Engineer: Which surface does this minibinder cover on its target, the IncQ plasmid conjugative transfer protein TraG from Vibrio?

Target: MKIFTLSFLLLTISFIQGCGEEEVKTVEWYKNHQTERIDLLKLCKNDINKAKTPNCINASNAQSKINLENMLHGDGISIK

Starting binder: SDADLVIRIVETIQNLARNEPEDTEDNRNFLALLARLKTLAQKRDLKGVAALLDKYKDSFEDPEKRSQLSKFHDRVRRLIAAQ

In silico complex, binder last:
């Protein structure tokens, strides 16, 4: 009874974290969290269903904004 | 090249604009302007890019669009001046 109750509680936690609503981080959050942005974008590139998620869209927008800022402020890589 | 940089700037702005979900006249006009700017940059016509930006940069209701176009206009003018 107690062992089954603990296992049920662990399963429900897993459902909430693994199958439930994903925490949506903002574009600004991904701009400031490079490791998390890069790691997520690798997953987004390899999974078409993942690529459609709000977090993948926000991470991609963050990377695009960083690239745009670099190009507009003279850090553009295609000049040289 | 400078034209390649301008193309990459347009493509980056296009990608950001496509992720906006709203189908407004402002958005449609913005994407149309970006397409025209890309065509001019592909022809290596940076003066044409600057002129088109100067003509339309203040024409949009969205302040983010106006800011992006103003910064882009400034960058293109700096590239032209450095030639």
């Amino acid at each position: 009874m107690k062992i089954f109750t603990l296992s049920f509680l662990l399963l429900t936690i897993s459902f909430i974290q693994g199958c439930g609503e994903e925490e949506v981080k903002t574009v600004e959050w991904y701009k400031n969290h490079q490791t998390e942005r890069i790691d997520l974008l690798k997953l987004c590139k390899n999974d078409i269903n993942k690529a459609k998620t709000p977090n993948c869209i926000n991470a991609s927008n963050a990377q695009s904004k960083i690239n745009l800022e670099n190009m507009l402020h003279g850090d553009g890589i295609s000049i040289k | 090249s400078d034209a390649d940089l301008v193309i990459r700037i347009v493509e980056t702005i296009q990608n950001l604009a496509r992720n906006e979900p709203e189908d407004t006249e402002d958005n449609r006009n913005f994407l149309a302007l970006l397409a025209r700017l890309k065509t001019l940059a592909q022809k290596r016509d940076l003066k044409g890019v600057a002129a088109l930006l100067d003509k339309y940069k203040d024409s949009f209701e969205d302040p983010e669009k106006r800011s992006q176009l103003s910064k882009f206009h400034d960058r293109v003018r700096r590239l032209i001046a450095a030639q």

Analyst: Mainly one face of a helix, from the target's polar Asn61, Ser64 and Lys65 to its hydrophobic Leu68, Met71 and Leu72. Binder helices 1 and 4 lie against it. All structures and binding effects here are computed predictions, not laboratory measurements.

Engineer: With that binder as the working design, what is the impact of changing its aspartate 4 to alanine and phenylalanine 72 to arginine?

Analyst: Strongly negative, by prediction. Binder Asp4 has no lasting contact, but Phe72, on helix 4, rests against target Leu72. The candidate has no reliable placement, possibly because a charge meets that hydrophobic patch.

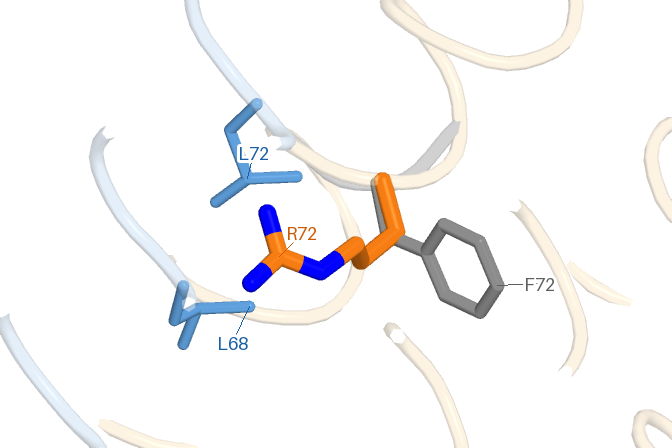
Phenylalanine 72 to arginine, overlaid on the earlier pose near target Leu68 and Leu72 (old side chain gray, new orange, target blue). Throughout, dashed lines are the polar contacts of just the one model drawn; the description keeps to bonds found in a majority of the models.

Engineer: Are leucine 5 to phenylalanine and glutamine 68 to valine bad news?

Analyst: No, the predicted news is neutral, so neither is kept. Either side chain at binder position 5 meets target Met71. Binder Gln68 grazes target Leu68, and valine merely brushes that residue and target Leu72.

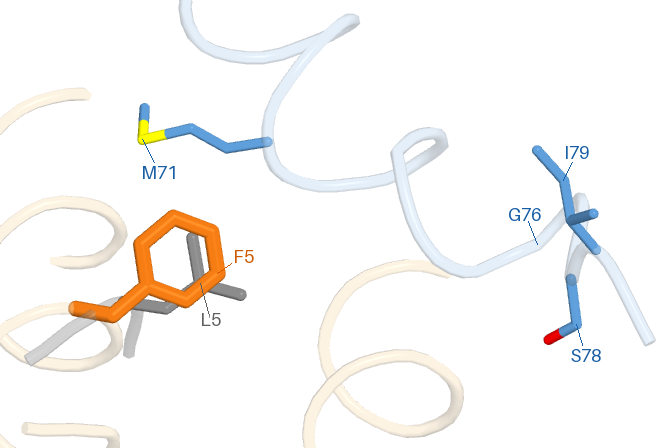
Leucine 5 to phenylalanine, near target Met71.

Engineer: Does the candidate with glutamate 25 to proline and alanine 82 to serine retain less affinity?

Analyst: No, it is predicted to hold more, and becomes the working design. Neither position, on helices 2 and 4 respectively, steadily touches the target before or after, so contacts don't explain the gain.

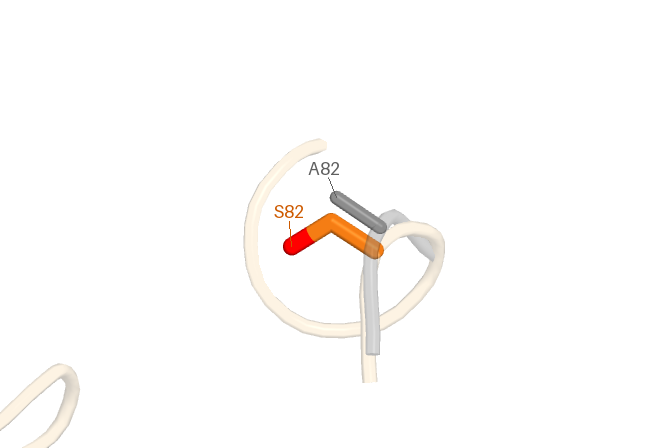
Alanine 82 to serine, with no target residue nearby.

Engineer: Do phenylalanine 72 to alanine and arginine 75 to methionine help or hurt?

Analyst: They hurt badly in the prediction, leaving no dependable binding arrangement. Both original side chains touch target Leu72, and the arginine hydrogen-bonds to the backbone of target Met71. Losing the ring may leave a gap, but either change could be responsible.

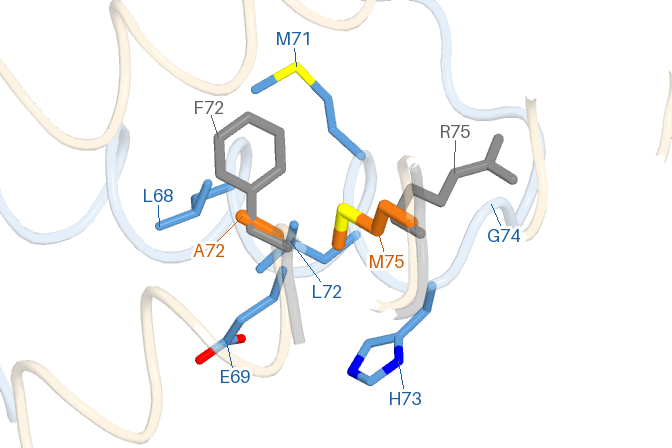
Phenylalanine 72 to alanine and arginine 75 to methionine, overlaid on the earlier pose near target Met71 and Leu72.

Engineer: Which binds more tightly, the working design or a candidate with isoleucine 9 to glutamine and arginine 75 to methionine?

Analyst: The working design, by a wide predicted margin. Binder Ile9, on helix 1, nestles against target Met71 and Leu72, where a polar amide probably fits poorly. The candidate's position is uncertain, though, and it also lacks the arginine.

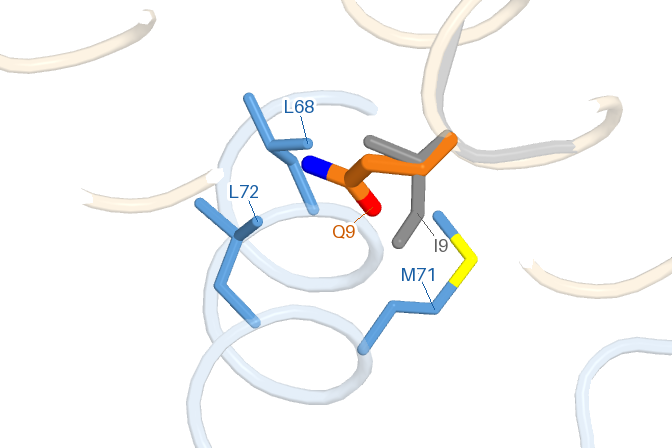
Isoleucine 9 to glutamine, overlaid on the earlier pose near target Leu68, Met71 and Leu72.

Engineer: Would threonine 12 to tyrosine and leucine 16 to tyrosine compromise the hold?

Analyst: Yes, severely, with no convincing complex predicted. On helix 1, Thr12 meets target Ser64, Leu68 and Met71, while binder Leu16 meets target Asn61, Ser64 and Lys65. Two large rings may crowd this close approach between helices.

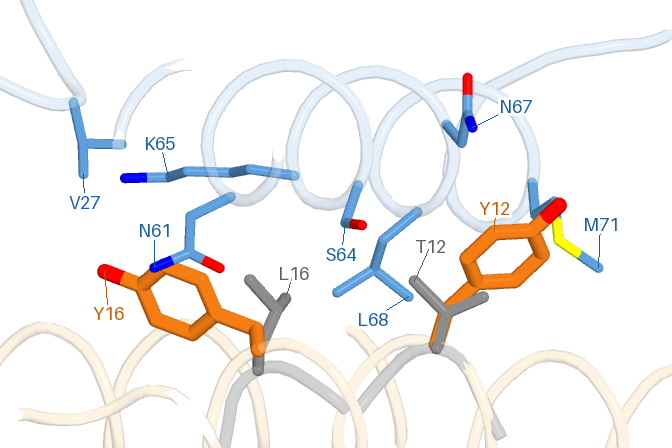
Threonine 12 to tyrosine and leucine 16 to tyrosine, near target Asn61, Ser64 and Leu68.

Engineer: How would you describe the impact of asparagine 29 to glutamine with arginine 75 to lysine?

Analyst: Positive, as modelled, and both join the working design. Position 29, on helix 2, makes no stable contact either way. Lysine loses the backbone hydrogen bond to target Met71 but still touches target Leu72, and binder Gln68 now settles against target Leu68. That packing may help, though neither change earns individual credit.

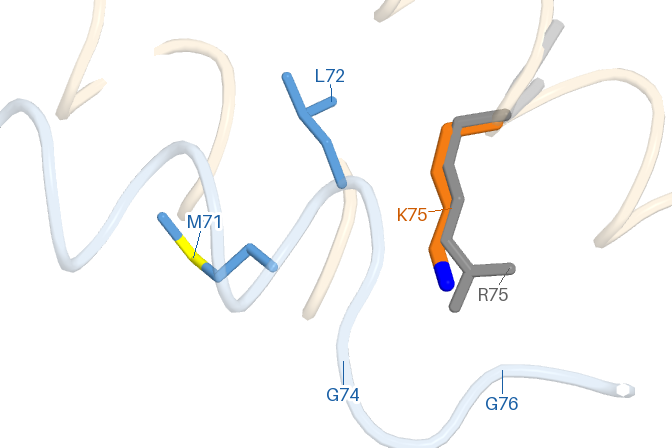
Arginine 75 to lysine, near target Met71 and Leu72.

Engineer: Is isoleucine 9 to tryptophan with lysine 75 to glycine bad news?

Analyst: Yes, predicted binding suffers greatly, and no clear placement emerges. Tryptophan may be too bulky for isoleucine's place against target Met71 and Leu72. Glycine removes a side chain touching the latter and could loosen helix 4.

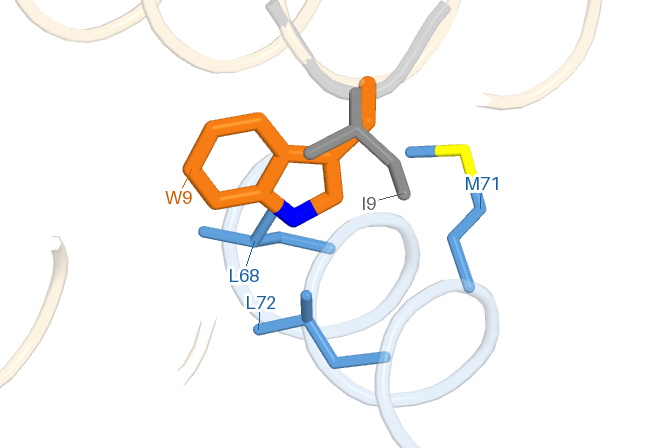
Isoleucine 9 to tryptophan, overlaid on the earlier pose near target Met71 and Leu72.

Engineer: Does lysine 75 to tryptophan alone leave less affinity?

Analyst: Yes, far less is expected. Lysine's flexible chain lies along target Leu72, whereas this candidate has no trustworthy fit. A broad, rigid ring probably cannot use the same space.

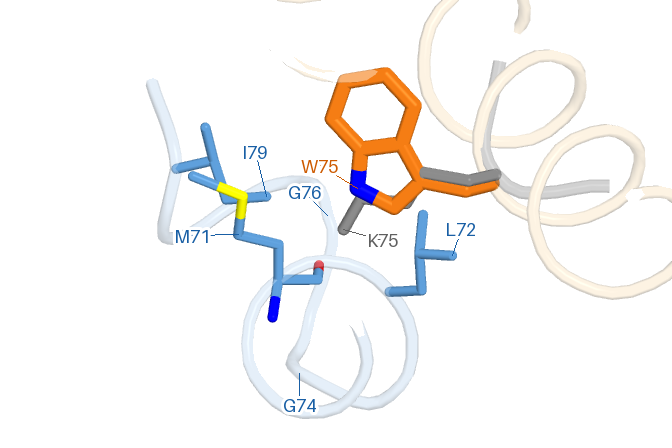
Lysine 75 to tryptophan, near target Met71, Leu72 and Gly74.

Engineer: Do leucine 5 to methionine and lysine 71 to leucine help or hurt?

Analyst: Neither, by prediction, so the working design stays. Methionine trades target Met71 for a faint touch on target Asp75, while either residue at binder position 71 meets target Leu72. Binder Asn19 gains contact with target Ile57, without net benefit.

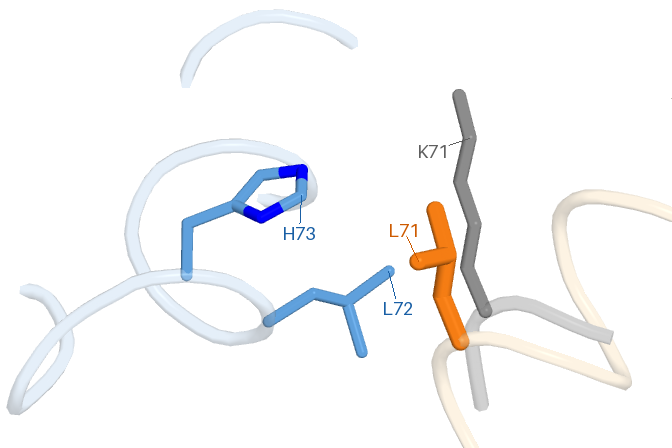
Lysine 71 to leucine, near target Leu72 and His73.

Engineer: Compare isoleucine 13 to leucine with the working design: which binds more tightly?

Analyst: The candidate is predicted to, and the change is carried forward. Both side chains reach target Leu68 from helix 1, and binder Asn19 picks up target Ile57. Leucine branches farther from the backbone, which may improve the fit or steady the helix.

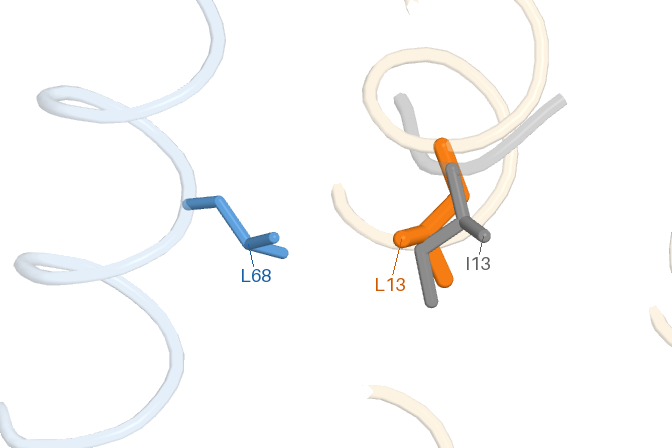
Isoleucine 13 to leucine, near target Leu68.

Engineer: Would asparagine 19 to valine weaken the hold?

Analyst: Yes, the computed loss is large. Binder Asn19, on helix 1, touches target Ile57 and hydrogen-bonds to target Asn61. Valine keeps neither contact, suggesting that the amide's reach and hydrogen bonding matter.

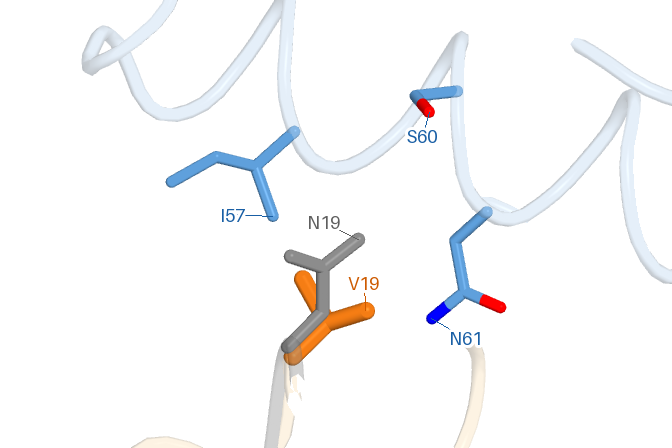
Asparagine 19 to valine, near target Ile57, Ser60 and Asn61.

Engineer: What is the impact of arginine 8 to glutamate with lysine 71 to arginine?

Analyst: Negligible, as modelled, and neither is adopted. Glutamate leans on target Met71, which binder Arg8 only skims, and binder position 71 keeps both its positive charge and its contact with target Leu72.

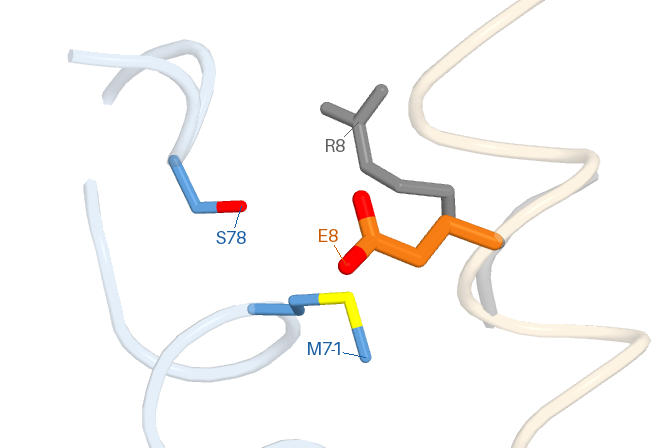
Arginine 8 to glutamate, near target Met71 and Ser78.

Engineer: Are leucine 16 to tyrosine and glutamine 68 to phenylalanine bad news?

Analyst: Yes, expected binding drops sharply. Tyrosine retains target Asn61 and Lys65 but loses Ser64, while phenylalanine meets target Leu68 as glutamine does. Either ring might disturb the close fit.

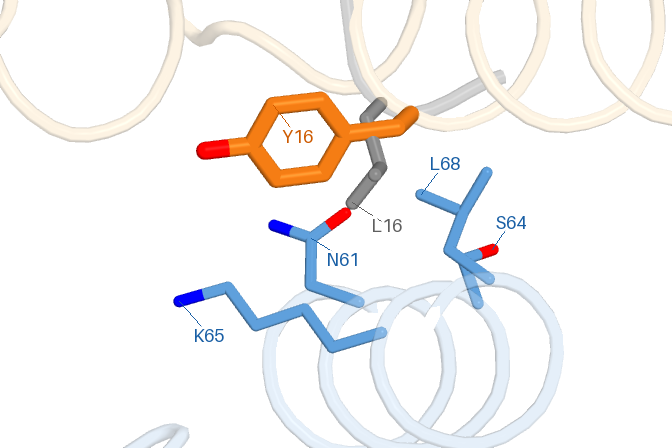
Leucine 16 to tyrosine, near target Asn61, Ser64 and Lys65.

Engineer: Does the aspartate 54 to glutamate candidate retain less affinity?

Analyst: No, about the same is predicted, and the working design stands. This helix 3 position keeps its charge and has no persistent target contact in either form.

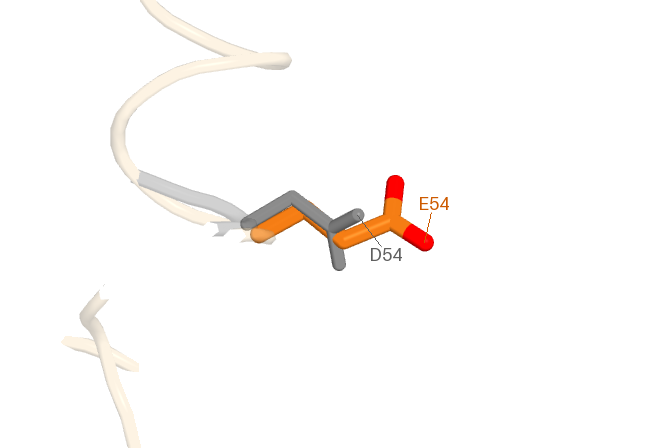
Aspartate 54 to glutamate, with no target residue nearby.

Engineer: Does leucine 5 to lysine help or hurt?

Analyst: It hurts predicted binding. Leucine's contact with target Met71 disappears, probably because a charged side chain prefers water to that hydrophobic surface.

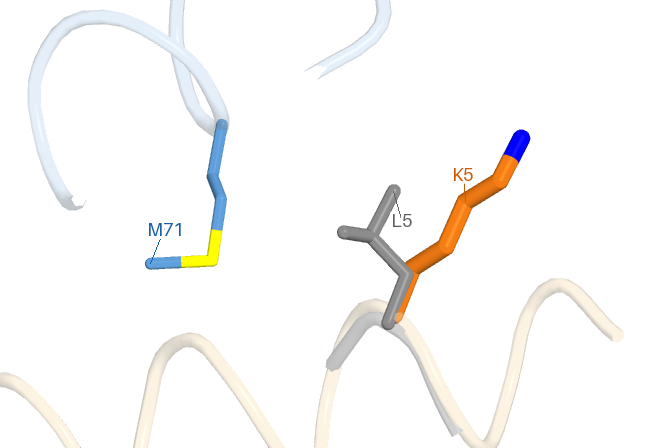
Leucine 5 to lysine, near target Met71.

Engineer: Which binds more tightly, the leucine 16 to asparagine candidate or the working design?

Analyst: The working design, by far, in the prediction. The candidate cannot be placed with confidence. Leucine's partners, target Asn61, Ser64 and Lys65, are polar, but it probably covers their carbon atoms in a way the polar amide cannot.

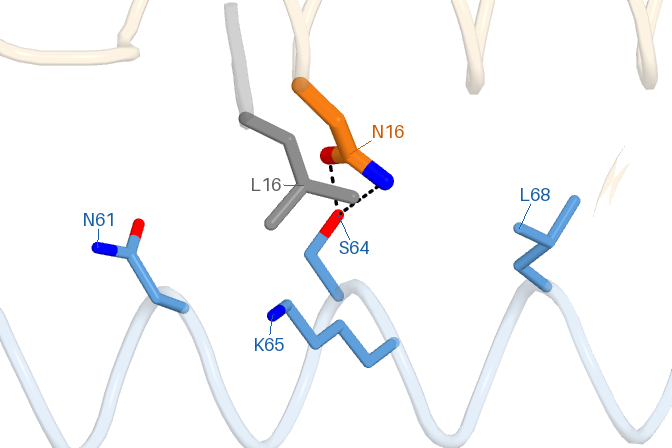
Leucine 16 to asparagine, near target Asn61, Ser64 and Lys65.

Engineer: Which design is best overall?

Analyst: The one carrying isoleucine 13 to leucine, glutamate 25 to proline, asparagine 29 to glutamine, arginine 75 to lysine and alanine 82 to serine. It is predicted to bind far better than the start, with a confidently modelled interface.

Final binder: SDADLVIRIVETLQNLARNEPEDTPDNRQFLALLARLKTLAQKRDLKGVAALLDKYKDSFEDPEKRSQLSKFHDKVRRLIASQ

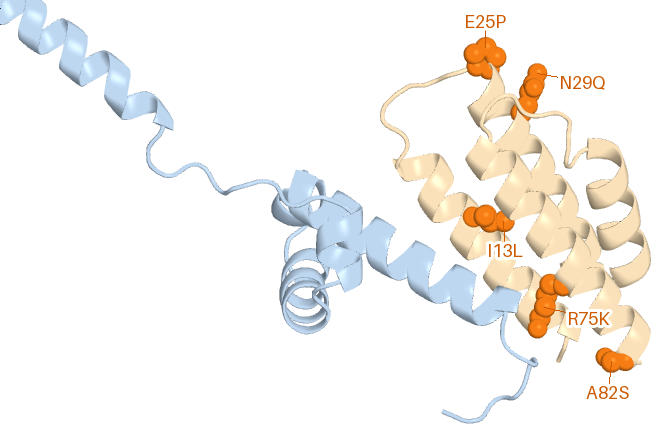
The final complex, with the target pale blue, the binder pale orange and side chains that differ from the start as orange spheres.

Engineer: So what does this target want from a binder?

Analyst: The predictions favor hydrophobic cover for the target's Leu68, Met71 and Leu72, supplied by the binder's Leu5, Ile9, Leu13 and Phe72. Position 13 prefers leucine to isoleucine, and position 5 appears to accept other hydrophobic residues. Toward the polar end, they favor the binder's compact Thr12, aliphatic Leu16 and hydrogen-bonding Asn19. The evidence for binder positions 9, 12 and 72 comes only from paired changes.

On helix 4, flexible Lys71 and Lys75 flank target Leu72, and binder Gln68 meets target Leu68. Binder Glu64 forms a salt bridge with target Lys65, and binder Arg78 hydrogen-bonds to the backbone of target Leu72, though no candidate probes either.

The predictions disfavor lysine at binder position 5, asparagine at 16, valine at 19 and tryptophan at 75. Paired changes also caution against large rings at 9, 12 and 16, a polar residue at 9, and giving up the ring at 72.